Engineer: The target is an IS110 family transposase: TAIELVITLEPTGVYHEALMYFLHEQGFNIILANPGKAKKYADALNIIHKTDKSDATMLAHYGCAKHAVVDYWQPEALEVRELKALIRRLDALESNRQREANRLDASEFRNVTARVCQPIKETIEFLDDEIKKLKSDI

The starting minibinder is: DPPLRIELEASITPTPDGYLLTIRIRQLDDDIEPPLPQDARPGSRVALALILDDDGRLREAAIADDDGIVSAADVFR

Predicted starting complex, target first:
């Protein structure tokens, strides 16, 4: 009896993800359009002019038509998102540490002065401290 | 953790002939109000499409119902 409102979006960056979480919290049903399927649907509608308005119109029609079997977008739990972000940050720190360690090994092989090696050692110590802190958070 | 750029409010008000769907899209950097949507049939699905730019600002929005008729809130900046 009531109107079923759905919100249709395309995945185009990080900002629409924040909007999707907000809309989901507000109770909206979200359809995240697959770009390939949306293109095929636009072709079926014989969209002649590719403008922002025609793209939006196509997505609206897609939202109405693509619902014989509805899979609304669902957010990952916040805890899972946070853990994934922490793990990615850890991977980046470890990669940076490995690069600095390689630089130090090369410098020591060539017997370069302590002035060159000491900043590298200090960077490694900083990265080791950050890695230790991050692992304790995970 | 990108900032939220857009807020959306929607309400559905019964009318003698069906429903009035009101959609308000607020872009946090702009003073933009959409026009009121047209009446929707009882039991229909209404889809609101939002197209964002790379900064998360609204570039375009459109609304359609089960019949594929574009109605109500056209795009606003």
């Amino acid at each position: 009896t009531a109107i079923e409102l759905v919100i249709t979006l395309e995945p185009t960056g990080v900002y629409h993800e924040a909007l999707m979480y907000f809309l989901h919290e507000q109770g909206f049903n979200i359809i995240l359009a697959n770009p390939g399927k949306a293109k095929k649907y636009a072709d079926a509608l014989n969209i002649i002019h590719k403008t922002d308005k025609s793209d939006a119109t196509m997505l609206a029609h897609y939202g109405c038509a693509k619902h014989a079997v509805v899979d609304y977008w669902q957010p990952e739990a916040l805890e899972v998102r946070e853990l994934k972000a922490l793990i990615r940050r850890l991977d980046a720190l470890e990669s940076n540490r490995q690069r600095e360690a390689n630089r130090l090994d090369a410098s020591e092989f060539r017997n370069v002065t302590a002035r060159v090696c000491q900043p590298i050692k200090e960077t490694i110590e900083f990265l080791d401290d950050e890695i230790k802190k991050l692992k304790s958070d995970i | 953790d990108p900032p939220l750029r857009i807020e959306l409010e929607a309400s559905i008000t019964p009318t003698p002939d069906g429903y009035l769907l009101t959609i308000r899209i607020r872009q946090l950097d702009d003073d933009i109000e959409p026009p009121l949507p047209q009446d929707a049939r009882p039991g229909s699905r209404v889809a609101l499409a939002l197209i964002l730019d790379d900064d998360g600002r609204l570039r375009e929005a459109a609304i359609a119902d089960d019949d594929g008729i574009v109605s109500a809130a056209d795009v606003f900046r």

Analyst: Every structure and binding outcome here is computed rather than measured.

Engineer: What do R45A, V46D and E60F do to the binder?

Analyst: Arg45 forms a salt bridge with target Glu4, Val46 touches target Ile3 and Leu5, and Glu60 meets target Asp52, Lys53 and Ala56. Predicted affinity falls sharply, and no reliable pose emerges. Putting aspartate against hydrophobic side chains is one plausible cause.

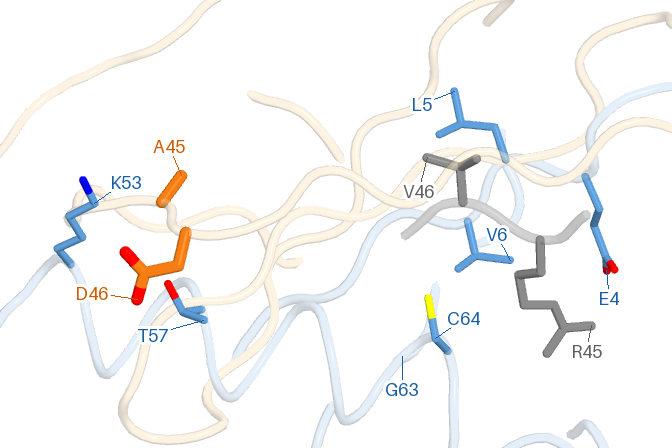
R45A and V46D overlaid on the earlier pose near target Glu4, Leu5 and Val6, with old side chains gray, new ones orange and target residues blue. These views use one predicted model apiece and draw its polar contacts as dashes; the text counts only contacts that most of the models share.

Engineer: How about Y19W, A40L and P42M?

Analyst: Tyr19 and Ala40 both contact target Ile3, while Pro42 grazes target Thr1. This candidate comes out far behind in the prediction, with its placement uncertain. The larger side chains may crowd the start of the target chain.

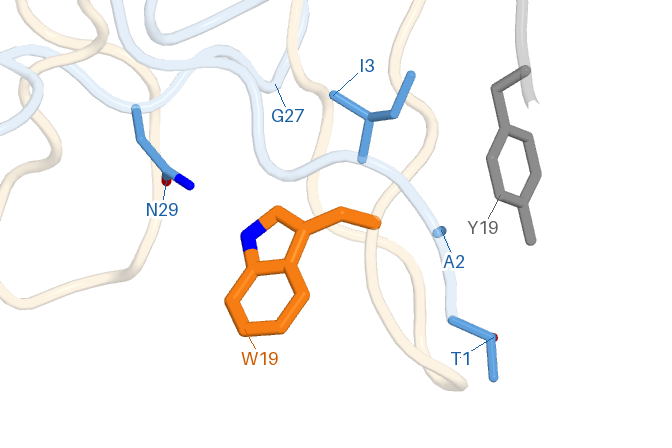
Y19W overlaid on the earlier pose near target Thr1, Ala2 and Ile3.

Engineer: And A47L, L50G and I69L?

Analyst: Ala47 faces target Ala60, Gly63 and Cys64, Leu50 rests against target Ile7 and Leu9, and Ile69 has no lasting contact. Predicted affinity falls steeply, leaving no dependable pose. Leucine may overfill a tight space, while glycine removes hydrophobic packing and could loosen the strand.

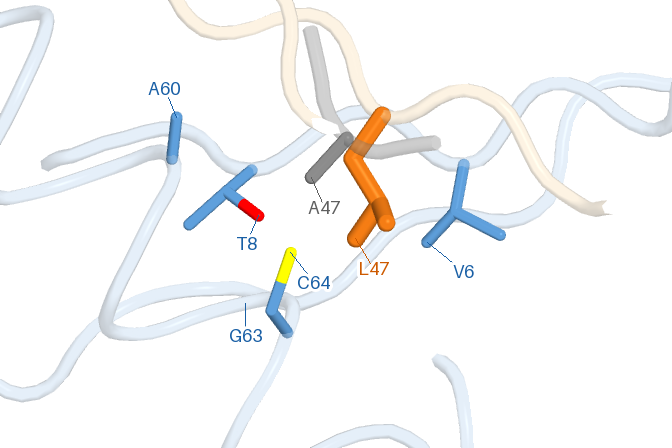
A47L beside target Ala60, Gly63 and Cys64.

Engineer: What about P3M alone?

Analyst: This loop proline only brushes target Tyr15 and Ala18. The candidate lands far behind in the prediction, without a clear pose. Such light contacts don't explain the loss, though proline's rigidity may matter.

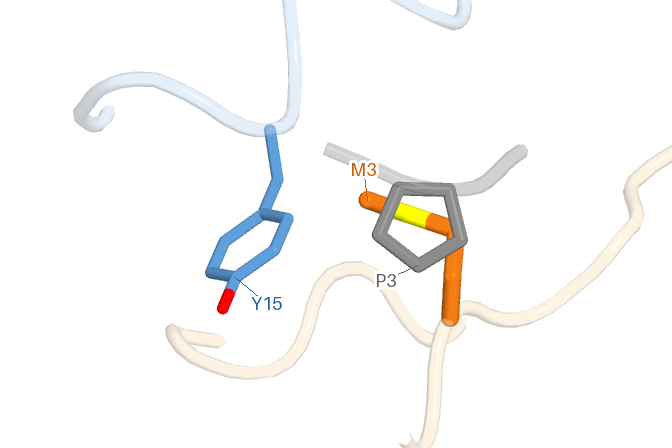
P3M beside target Tyr15.

Engineer: What happens with E7R, A40F and R45I?

Analyst: Glu7 touches target Phe22, and Ala40 target Ile3. Besides its salt bridge, Arg45 contacts target Val6, Cys64 and Tyr72. Predicted affinity rises, making this the best design so far. Arg7 and Phe40 keep their predecessors' partners, while Ile45 lies against target Glu4 and His67. Phenylalanine may cover target Ile3 better, and isoleucine suits a strand, but no substitution can be credited alone.

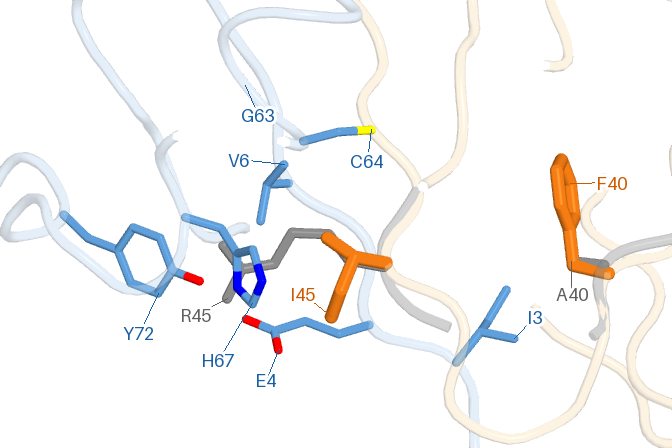
R45I and A40F near target Ile3, Glu4 and His67.

Engineer: From there, what about I12F, I45R and E60R?

Analyst: Ile12 touches target Ile3, Ile45 target Glu4 and His67, and Glu60 the target helix around Lys53. Predicted affinity falls a long way. Phe12 additionally reaches target Leu5 and Arg60 forms a salt bridge with target Asp55, but Arg45 keeps only His67. Packing against target Ile7 and Leu5 is lost elsewhere, which may outweigh the gains.

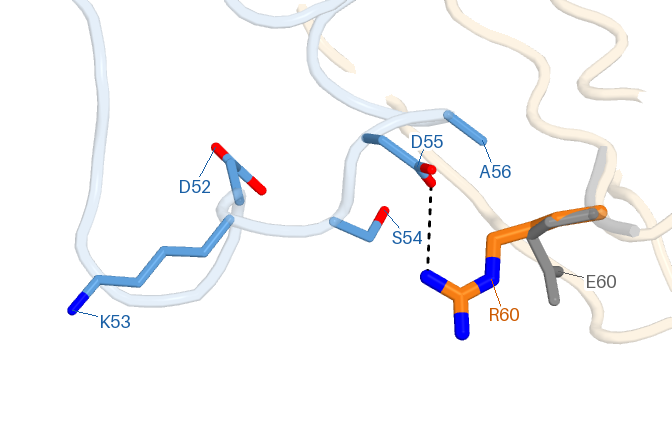
E60R near target Lys53, Asp55 and Ala56.

Engineer: How do G43V, I51T and D55S fare?

Analyst: Gly43 makes a backbone hydrogen bond to target Thr1, Ile51 contacts target Asp55 and Ala56, and the binder's Asp55 skims target Tyr15. The candidate comes out far behind in the prediction and cannot be placed reliably. The loop may need glycine's flexibility, though these effects aren't separated.

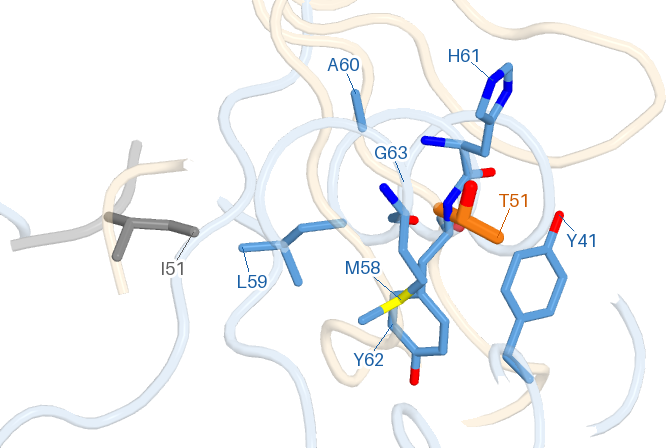
I51T overlaid on the earlier pose near target Leu59 and Ala60.

Engineer: And A47R by itself?

Analyst: Ala47 sits against target Ala60 and Gly63. Predicted affinity falls heavily, with no trustworthy pose. As with the earlier leucine candidate, this suggests little room between the binder strand and target helix.

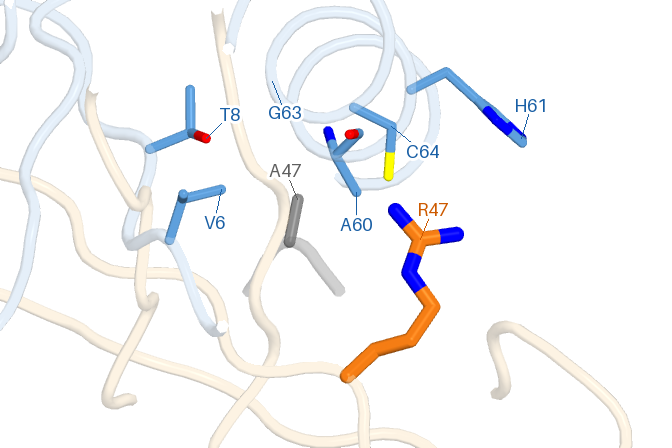
A47R overlaid on the earlier pose near target Ala60, Gly63 and Cys64.

Engineer: What does I51T do alone?

Analyst: Ile51 leans on target Asp55 and Ala56. This candidate comes out ahead in the prediction and is carried forward. Thr51 keeps only Ala56, and binder Leu50 loses target Ile7. A smaller, polar side chain may suit the nearby aspartate. The earlier loss with I51T therefore seems to involve G43V, D55S or both.

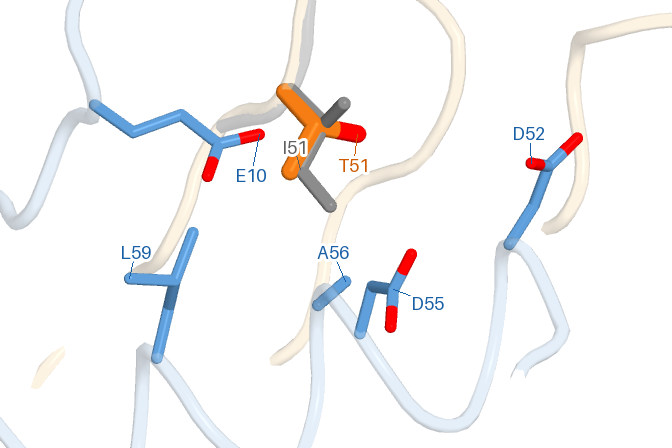
I51T near target Asp55, Ala56 and Leu59.

Engineer: What about R7P, A49L and L50S?

Analyst: Arg7 touches target Phe22, Ala49 nestles among target Ala56, Leu59 and Ala60, and Leu50 meets target Thr8 and Leu9. Predicted affinity falls sharply, and the pose is unresolved. Proline could break its strand, leucine could crowd the helix, and serine gives up hydrophobic surface.

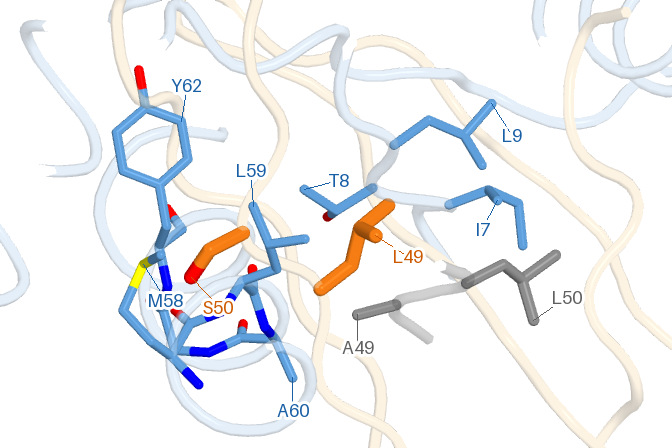
L50S and A49L overlaid on the earlier pose near target Leu9, Leu59 and Ala60.

Engineer: And A10Y, R59H and F76E?

Analyst: Ala10 contacts target Phe28, Arg59 contacts target Asp52, and Phe76 has no consistent target partner. The candidate comes out behind in the prediction. Tyr10 adds target Leu5, but His59 disengages, and binder Pro2, Leu4 and Leu8 each lose packing. Tyrosine's bulk might displace that segment.

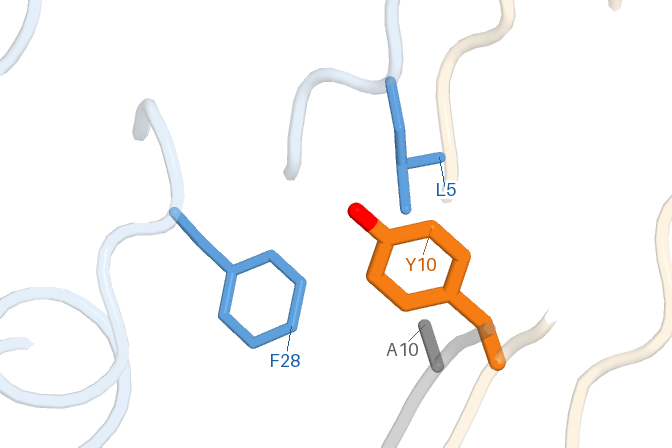
A10Y beside target Leu5 and Phe28.

Engineer: What comes of E60L, A64I and D65M?

Analyst: All face a target helix: Glu60 at Asp52, Lys53 and Ala56, Ala64 at Ala60 and His61, and Asp65 faintly at Cys64. Predicted affinity falls greatly, with no convincing pose. Isoleucine may be too bulky, or the acidic positions may prefer polar residues.

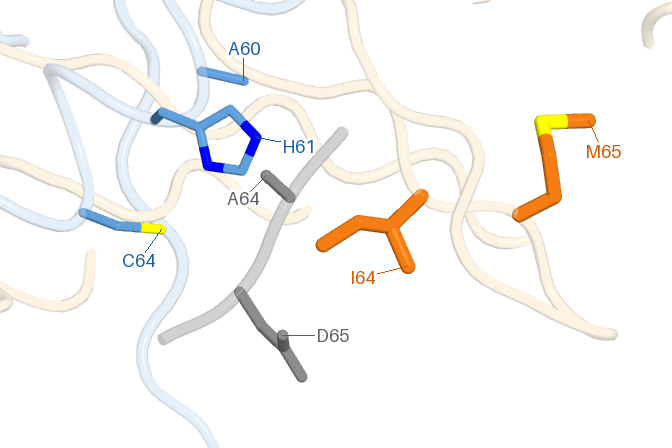
A64I and D65M overlaid on the earlier pose near target Ala60, His61 and Cys64.

Engineer: How about V46M, D55F and D65F?

Analyst: Val46 rests on target Ile3 and Leu5, while the aspartates graze target Tyr15 and Cys64. This one ends far behind in the prediction. Met46 keeps the backbone hydrogen bonds but loses Ile3, and neither phenylalanine gains real contact. Binder Tyr19 takes over target Leu19 and Phe22 from binder Leu4, suggesting an unfavorable rearrangement.

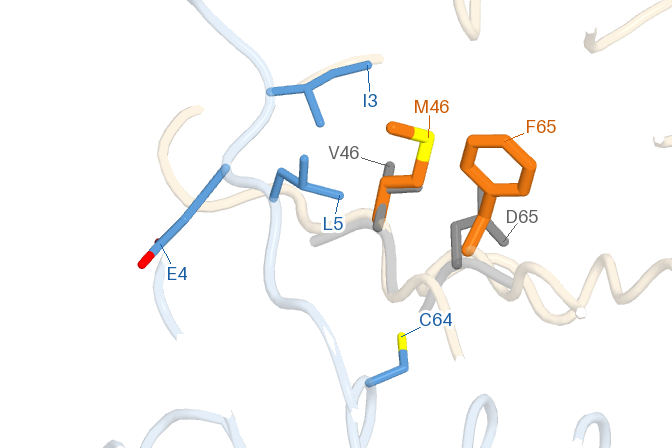
V46M and D65F near target Ile3, Leu5 and Cys64.

Engineer: What do R7V, V46I and L52H do?

Analyst: Arg7 meets target Phe22, Val46 pairs with the target strand at Glu4 and Val6, and Leu52 touches target His16 and Leu19. Predicted affinity falls steeply, and no pose is reliable. Polar histidine may replace leucine poorly, although either other substitution could contribute.

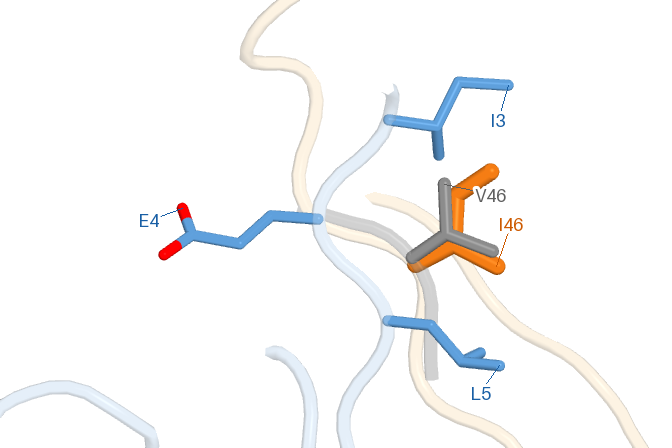
V46I beside target Ile3, Glu4 and Leu5.

Engineer: And L8V, P35E and Q38P?

Analyst: Leu8 contacts target Ile7, Leu23 and Phe28, while loop residues Pro35 and Gln38 have no stable target contact. Predicted affinity rises, and all three substitutions are kept. Val8 retains Leu23 and Phe28, and Glu35 and Pro38 stay unengaged. Target Ile3 now meets binder Leu21 and Ser44 instead of Val46. Valine's strand preference or a reshaped loop may improve the fit.

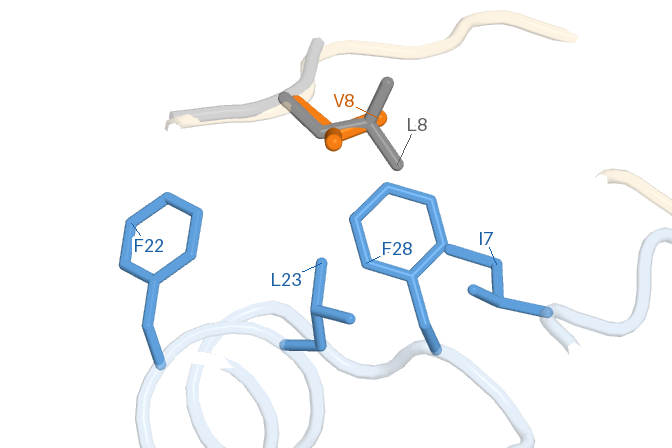
L8V near target Ile7, Leu23 and Phe28.

Engineer: What about I12H, D54Y and I63S?

Analyst: Ile12 lies against target Ile3, Asp54 brushes target Tyr15, and Ile63 skims target Ala60. The candidate comes out far behind in the prediction, lacking a credible pose. Making both isoleucines polar could weaken the interface or the binder's own fold.

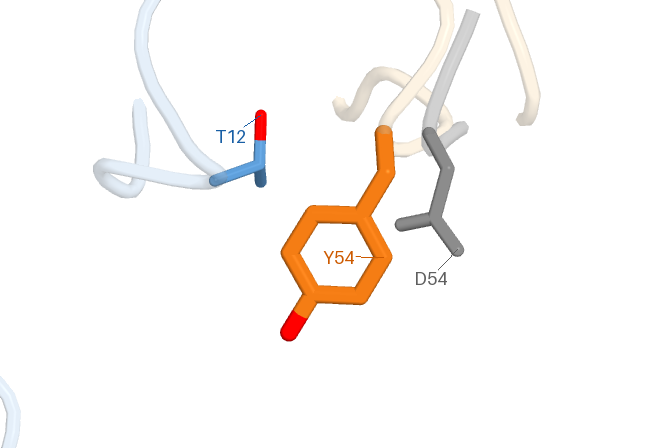
D54Y beside target Thr12.

Engineer: Which design is best overall?

Analyst: The one carrying E7R, L8V, P35E, Q38P, A40F, R45I and I51T, far ahead of the start in the prediction: DPPLRIRVEASITPTPDGYLLTIRIRQLDDDIEPELPPDFRPGSIVALALTLDDDGRLREAAIADDDGIVSAADVFR

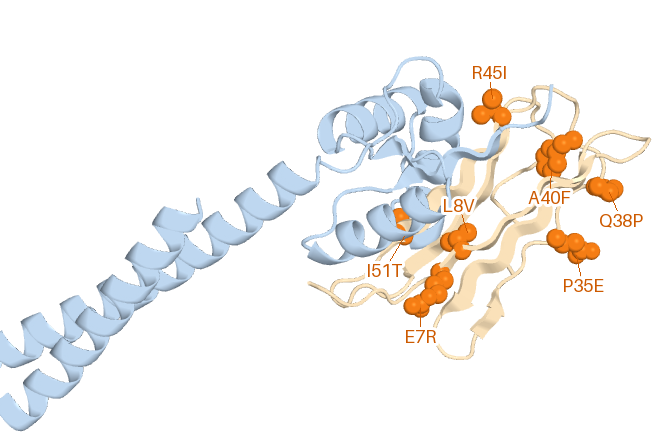
The final complex, with the target pale blue, the binder pale orange and side chains that differ from the start as orange spheres.

Engineer: What does this target want from a binder?

Analyst: The predictions favor a binder strand whose Val46, Leu48 and Leu50 hydrogen-bond to the target backbone at Glu4, Val6 and Thr8, while their hydrophobic side chains cover target Leu5, Ile7 and Leu9. Toward the target helix spanning Ala56 to Cys64, they favor small residues: alanine at binder positions 47, 49 and 64, and threonine at 51. Single substitutions support this at 47 and 51.

The favored design also surrounds target Ile3 with Ile12, Tyr19, Leu21 and Phe40, and covers the target patch of Leu19, Phe22, Leu23 and Phe28 with nonpolar Leu4, Ile6, Val8, Ala10 and Leu52. The salt bridge at binder position 45 appears dispensable.

The predictions argue for keeping binder Pro3 and avoiding bulk against the helix. Less certainly, because those substitutions come in groups, they disfavor polar residues or glycine at the strand's hydrophobic positions, and large aromatics in place of peripheral aspartates.